The target was a bacterial Xaa-Pro dipeptidyl-peptidase-like domain-containing protein.

Target sequence: MSREDNTLLSNLMVAMRDGVRLATDVYLPADVRGAGDAAGAFPAILERTPYGKTIPSRSERSVTEPKPLGRAEVASYFTARGYAFVYQDCRGTHGSEGEFTKYLSEGEDGYDTIQWMAAQPWCDGRVGTMGLSYAAHTQVAAACLSPPALKAMFVDSGGFFDASPGWSL

Starting minibinder: MSKIEKIEEKLKKLSLNYENQEKFVDIIEEAYELGIRQVVLPEKDEDGNNILTFYLYDEETGEEAKVKVKFTKDGKAKKIKF

Computed backbone of the complex, before any changes:
């Protein structure tokens, strides 16, 4: 692994308010590791998905890269730009505990995950979310609960294809 | 009416609550299928109600729009079992 690669914290089991643990991958900018990176706190982006946090999603497209992008490739786009990027398996799906009951838990789980991220030493307290389809639902559900750290929502792939300058976190 | 104007109109008529949440997500997905990019900023109005400000961009034409969508203040999202 070179110093230009991001750092991956794989399958962190993050506890929600009821104790159910959700499998969570954290990608961090790697460029600060070799430079004495004690000051490496970043704004963070979260996608929560029932489709598998390691399975490519159609919400990740690039105008300049015609082949499909994998989860790590999408995360690298953001970590190269100074963001932590976080994927989480929704409750009751893939690596996460609990029972999947379509739509029912996403507000509270999203809130708890966003606030957990904001409290991490690698996060500067600002969280954005992204995703399509069910992942768009996870964003709206969490936003309804007004998590203090939630600063922006990227509801489609346009949010990470070099959105206009005024749309950064 | 352009694609972005159609999406803008649908969003303007919607107040977000439990009963409308799936309809809201359907509009978001329609915008995506039309090539309309969306960035959303959460805000509060002067009464403390949550507002989502949508910045819409049609990647094909370069058109832009801005739309505010209001939640109920208490969010009753705990009651929104989805």
């Amino acid at each position: 692994m070179s110093r230009e690669d991001n750092t991956l914290l794989s399958n962190l089991m993050v506890a929600m308010r009821d104790g159910v643990r959700l499998a969570t991958d954290v990608y961090l900018p790697a460029d600060v590791r070799g430079a004495g990176d004690a000051a490496g706190a970043f704004p963070a982006i979260l996608e929560r998905t029932p489709y598998g946090k390691t399975i490519p999603s159609r919400s990740e497209r690039s105008v300049t890269e015609p082949k499909p992008l994998g989860r790590a490739e999408v995360a690298s786009y953001f970590t190269a730009r100074g963001y932590a990027f976080v994927y989480q398996d929704c409750r009751g799906t893939h690596g996460s505990e609990g029972e999947f009951t379509k739509y029912l838990s996403e507000g509270e789980d999203g809130y708890d995950t966003i606030q957990w991220m904001a409290a991490q030493p690698w996060c500067d307290g600002r969280v954005g979310t992204m995703g399509l389809s069910y992942a768009a639902h996870t964003q709206v559900a969490a936003a309804c609960l007004s998590p203090p750290a939630l600063k922006a929502m990227f509801v489609d792939s346009g949010g990470f294809f070099d959105a206009s300058p005024g749309w950064s976190l | 009416m352009s694609k972005i104007e159609k999406i803008e109109e649908k969003l303007k008529k919607l107040s977000l609550n439990y009963e409308n949440q799936e309809k809201f997500v359907d509009i978001i997905e329609e915008a995506y299928e039309l090539g309309i990019r969306q960035v959303v900023l959460p805000e509060k109005d002067e009464d403390g109600n949550n507002i989502l400000t949508f910045y819409l961009y049609d990647e094909e034409t370069g058109e832009e729009a801005k739309v505010k969508v209001k939640f109920t203040k208490d969010g009753k999202a705990k009651k929104i079992k989805f």

All structures and effects on binding were computed predictions, and none was measured.

## Mutant 1

E33R replaced a glutamate in binder helix 2 that formed a salt bridge with target Arg58, and I36L changed a strand 1 residue that grazed target Asp156. The mutant scored level with the starting design, which remained the incumbent. Arg33 found no stable partner and Leu36 stayed peripheral, suggesting that the salt bridge was dispensable.

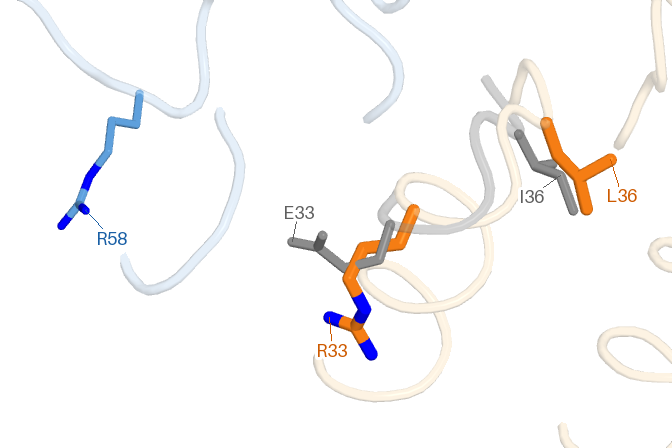
I36L and E33R with target Arg58, showing old side chains in gray, new ones in orange and target residues in blue. Here and below, any dashes link polar atoms that lie close in one sampled model; a bond that most other predictions lack is treated as absent in the text.

## Mutant 2

F24R removed a helix 2 ring that rested on target Val140, while K78L altered a loop residue with no lasting target contact. This pair scored below the incumbent. No reliable binding arrangement was predicted. A charge may have been a poor match for nonpolar Val140, although K78L could have contributed.

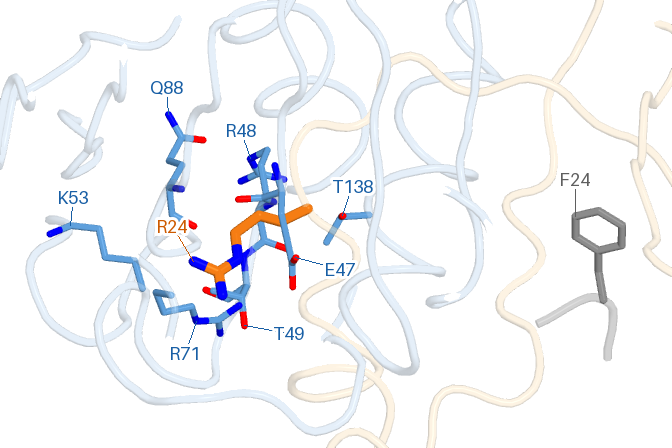
F24R laid onto the earlier design's pose, with target residues including Glu47, Arg48 and Thr138.

## Mutant 3

Binder Glu29 lay against target Ser133, and binder Gln38 skimmed target Met153 to Asp156. With E29K and Q38T, the design scored about the same as the incumbent and was not kept. Lys29 lost the contact, while Thr38 settled against target Val155, so a small loss and gain may have cancelled.

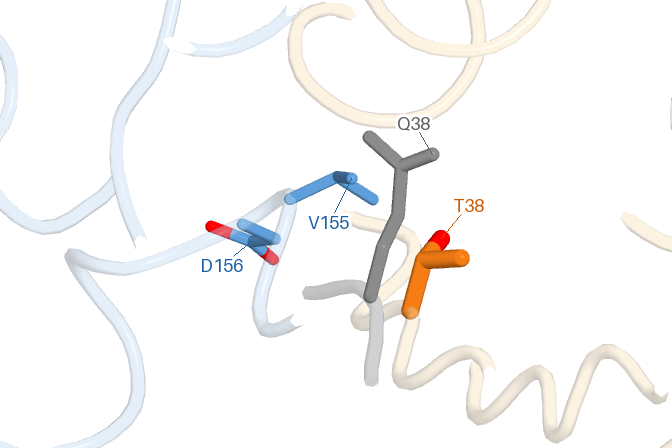
Q38T with target Val155 and Asp156.

## Mutant 4

F71D replaced a binder loop residue packed against target Ala143 and Cys144, and K81N changed one outside the interface. The mutant scored above the incumbent and took its place. Neither new residue held a target contact, but the binder shifted and its Leu52 reached Ala143. Removing the ring may have allowed better seating, though the mutations were not tested separately.

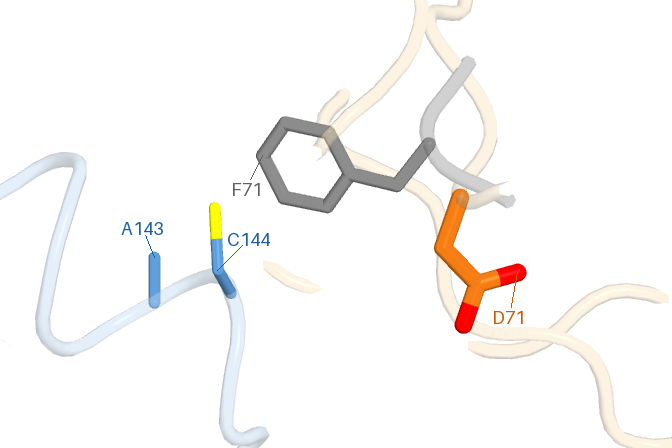
F71D with target Ala143 and Cys144.

## Mutant 5

L16V shortened a binder loop residue touching target Cys144, and Q38L replaced a glutamine that by now lay on target Val155. The result scored below the incumbent. Both new side chains kept those partners, so the contacts did not explain the decline.

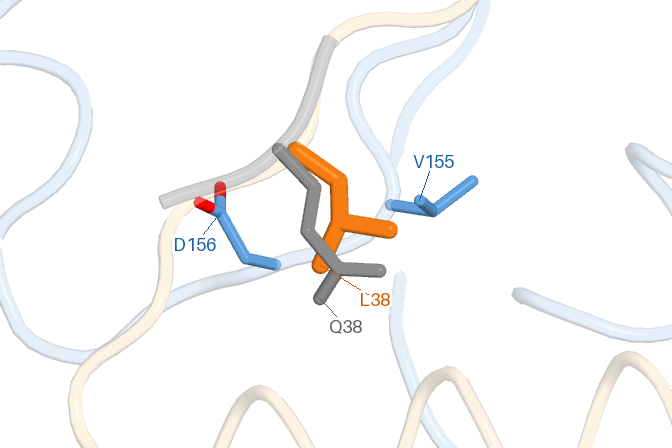
Q38L with target Val155 and Asp156.

## Mutant 6

F24G and I28E removed two hydrophobic helix 2 side chains, which touched target Val140 and Val155, respectively. The mutant scored on a par with the incumbent and was set aside. It docked differently, with Gly24 making no stable contact and Glu28 lying against target Tyr51 and hydrogen-bonding to Ser57. The tie therefore said little about what the original site tolerated.

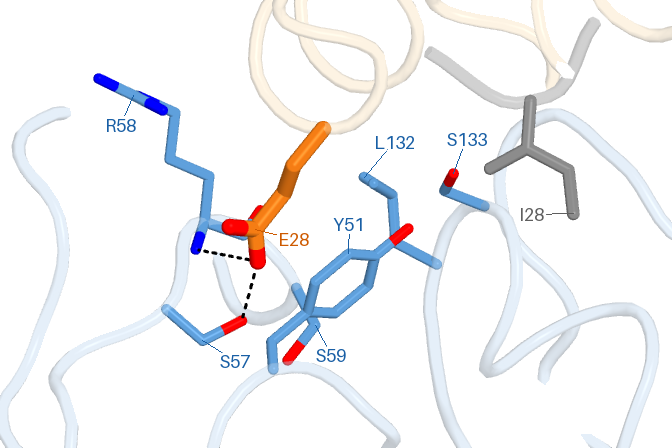
I28E, with the old binder laid onto the new pose, and target residues including Tyr51 and Ser57.

## Mutant 7

Q21T changed a helix 2 glutamine that hydrogen-bonded to target His137 and packed against it and Ala141. V40K changed a strand 1 valine that lay on target Met153 and shared a backbone hydrogen bond with it. Together they scored below the incumbent. The binder could not be placed with confidence. Threonine may have lacked the reach of glutamine, or lysine may have brought charge into a nonpolar contact.

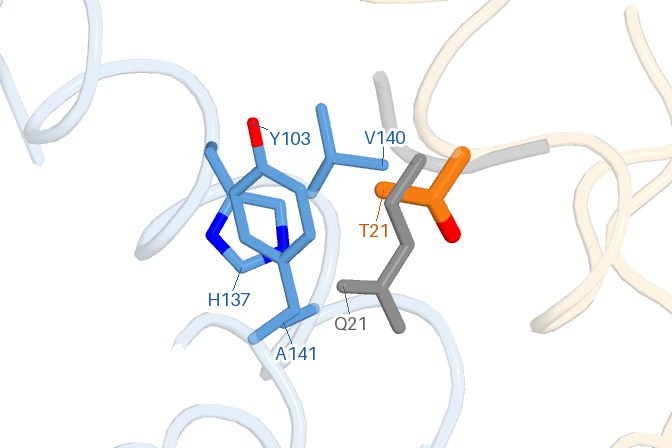
Q21T laid onto the earlier design's pose, with target Tyr103, His137, Val140 and Ala141.

## Mutant 8

V39W and V40R enlarged adjacent binder valines, the first brushing target Met153 and Phe154 and the second pairing with Met153. This mutant scored far below the incumbent. Again no dependable complex emerged. Both charged replacements at position 40 had accompanied a decline, suggesting a need for a nonpolar side chain, although the bulk of Trp39 was another possible cause.

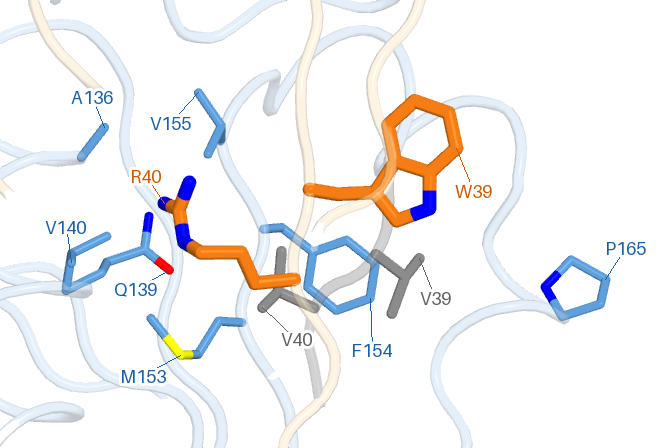
V40R and V39W with target residues including Met153, Phe154 and Val155.

## Mutant 9

V40I added a carbon to the binder residue on target Met153, and Y55L replaced a strand 2 tyrosine that then had no stable target contact. The design scored far above the incumbent and succeeded it. Ile40 kept the packing and backbone bond, while Leu55 made no steady contact. The binder shifted, bringing its Gln21 onto target Val140 and Cys144 and its Val25 onto target Ala136. Isoleucine, which is branched like valine and suits strands, may have filled the site better, but its effect was not separated from that of Y55L.

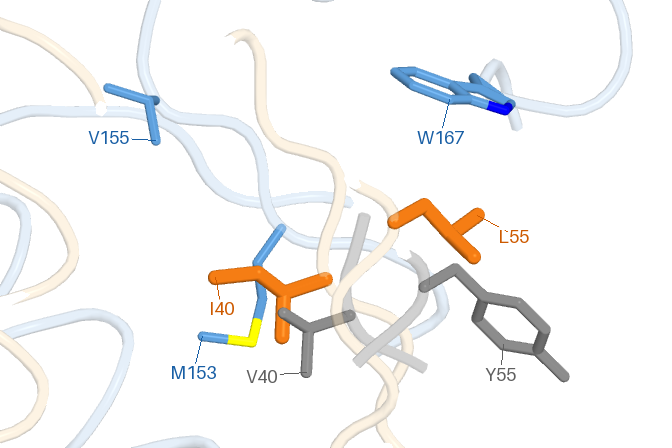
V40I and Y55L with target Met153, Val155 and Trp167.

## Mutant 10

F24I replaced a binder ring that no longer touched the target consistently, and Q38T shortened the residue on target Val155. Scoring above the incumbent, this mutant was carried forward. Binder Ile24 and Val25 both gained contact with target Val140, whereas Thr38 only skirted the target strand. Q38T had appeared in the neutral mutant 3, which hinted that closer helix packing mattered more, though the backgrounds differed.

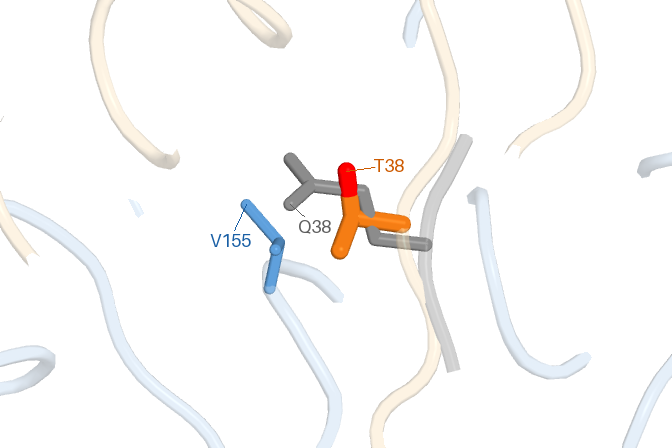
Q38T with target Val155.

## Mutant 11

E33F changed a binder residue by then free of stable target contacts. R37T removed an arginine that lay against target Gly159 and Ala163 and hydrogen-bonded to the Ala163 backbone. The mutant scored roughly even with the incumbent, which stayed. Phe33 found no partner and Thr37 only grazed target Ser164, so the arginine's contacts seemed to contribute little.

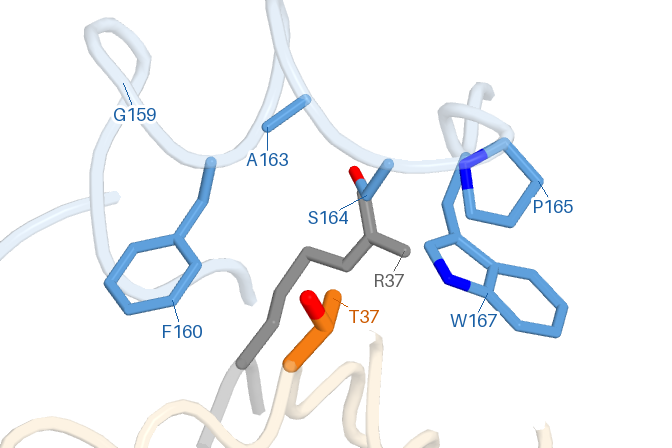
R37T with target residues including Gly159, Ala163 and Ser164.

## Mutant 12

T38I replaced the binder threonine at the fringe of target Met153 to Val155, and I40V restored valine opposite Met153. The pair scored far below the incumbent. Ile38 packed against Val155 and Val40 kept its contacts, but the binder moved and its Tyr32 left Val155. Read with mutant 9, this supported isoleucine at position 40. However, the larger hydrophobic residues at position 38, leucine and isoleucine, had also both accompanied declines.

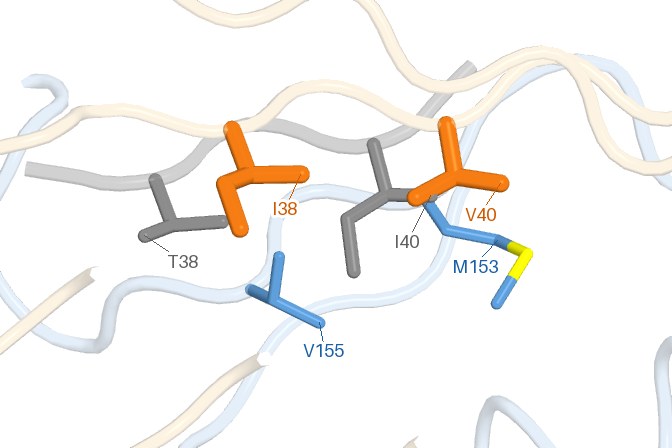
I40V and T38I with target Met153 and Val155.

## Mutant 13

R37N removed the binder arginine on target Gly159 and Ala163, while L41W enlarged the residue on target Ala152. These mutations scored far below the incumbent. Asn37 hydrogen-bonded to target Ser157, but Trp41 made only glancing contact, and helix 2 lost packing with target Ala136, Val140 and Val155. Because losing the arginine had been tolerated in mutant 11, poor fit of the tryptophan was plausible, though Asn37 might also have pulled the binder aside.

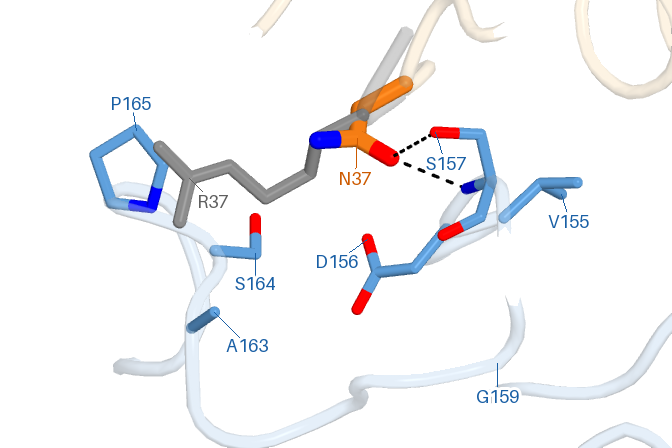
R37N with target residues including Asp156, Ser157, Gly159 and Ala163.

## Mutant 14

I40Y altered the binder's contact with target Met153, and P42Q replaced the proline resting on target Leu150 and Lys151. The mutant scored far below the incumbent. Its placement on the target was uncertain. Tyrosine may have been too large for position 40, and glutamine lacked the ring that restrains proline's backbone.

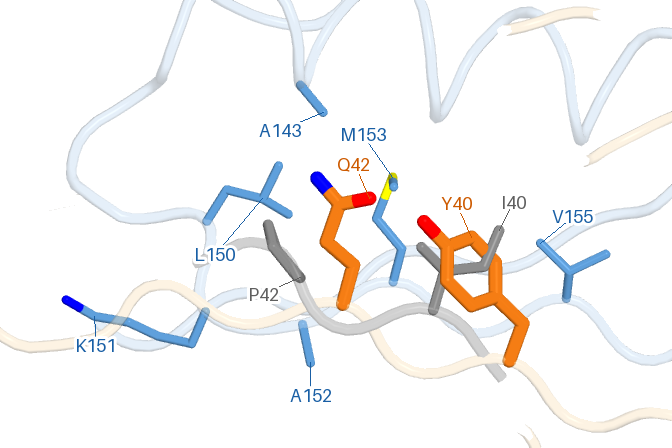
P42Q and I40Y with target residues including Leu150, Lys151 and Met153.

## Mutant 15

Binder Glu29 hydrogen-bonded to the backbone of target Ser133, and binder Asn50 to target Ser146 and the Cys144 backbone. Introducing E29W and N50Y gave a design that scored far below the incumbent. Trp29 packed against target Leu132 and Ser133, while Tyr50 lay on Ala143 and Ser146 and bonded to the Ala143 backbone. The binder shifted, and its Glu22 lost a hydrogen bond to target His137. The rings may have displaced a better polar arrangement.

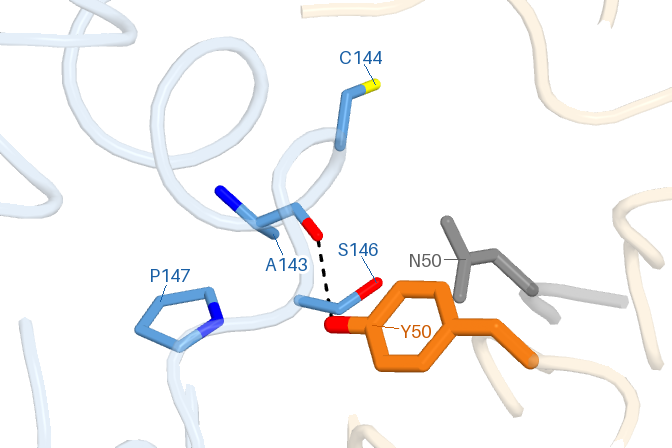
N50Y with target Ala143, Cys144, Ser146 and Pro147.

## Mutant 16

E29H changed the binder residue bonded to target Ser133, and P42L replaced the proline on target Leu150 and Lys151. This combination scored far below the incumbent. His29 kept the hydrogen bond, and Leu42 added packing with target Ala143 and Met153 and a backbone bond to Lys151. However, the binder moved, its Leu41 left target Ala152, and its Asn50 lost the bond to target Cys144. Local gains may have cost the overall fit. As in mutants 12, 13 and 15, binder Ile28 replaced Tyr32 on target Val155.

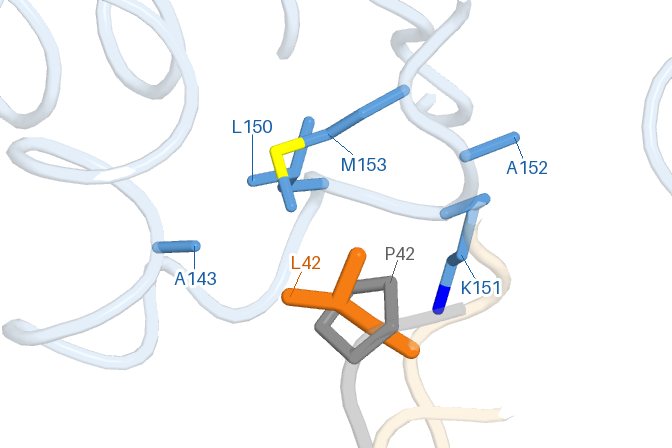
P42L with target Ala143 and Leu150 to Met153.

## Final design

Mutant 10 was the best overall, carrying F24I, Q38T, V40I, Y55L, F71D and K81N. It scored far above the starting design, and its interface was predicted with confidence.

Final sequence: MSKIEKIEEKLKKLSLNYENQEKIVDIIEEAYELGIRTVILPEKDEDGNNILTFLLYDEETGEEAKVKVKDTKDGKAKKINF

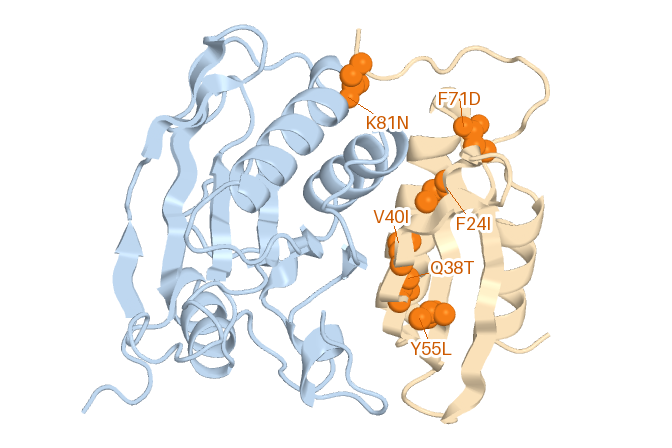
The final complex, with the target in pale blue, the binder in pale orange and side chains differing from the start as orange spheres.

The predictions favored a binder strand paired with target Met153 through a medium-sized hydrophobic residue, with Ile40 the best tried. Beside it, binder Val39 covered target Phe154 and Trp167, Leu41 covered Ala152, and Pro42 covered Leu150 and Lys151. On helix 2, the models favored compact nonpolar Ile24 and Val25 against target Val140, with binder Gln21 alongside and Tyr32 on target Val155. Polar binder residues completed the interface: Glu22 bonded to target His137, Glu29 to Ser133, and Asn50 to Cys144 and Ser146. Binder positions 33 and 37 appeared more tolerant.

Since mutations came in pairs, individual preferences remained inferences. The predictions argued against charge at binder positions 24 and 40, large rings at 39 to 41 or 50, larger hydrophobic residues at 38, and replacing Pro42. Extra local contacts were not favored when they came at the expense of the surrounding helix and strand packing.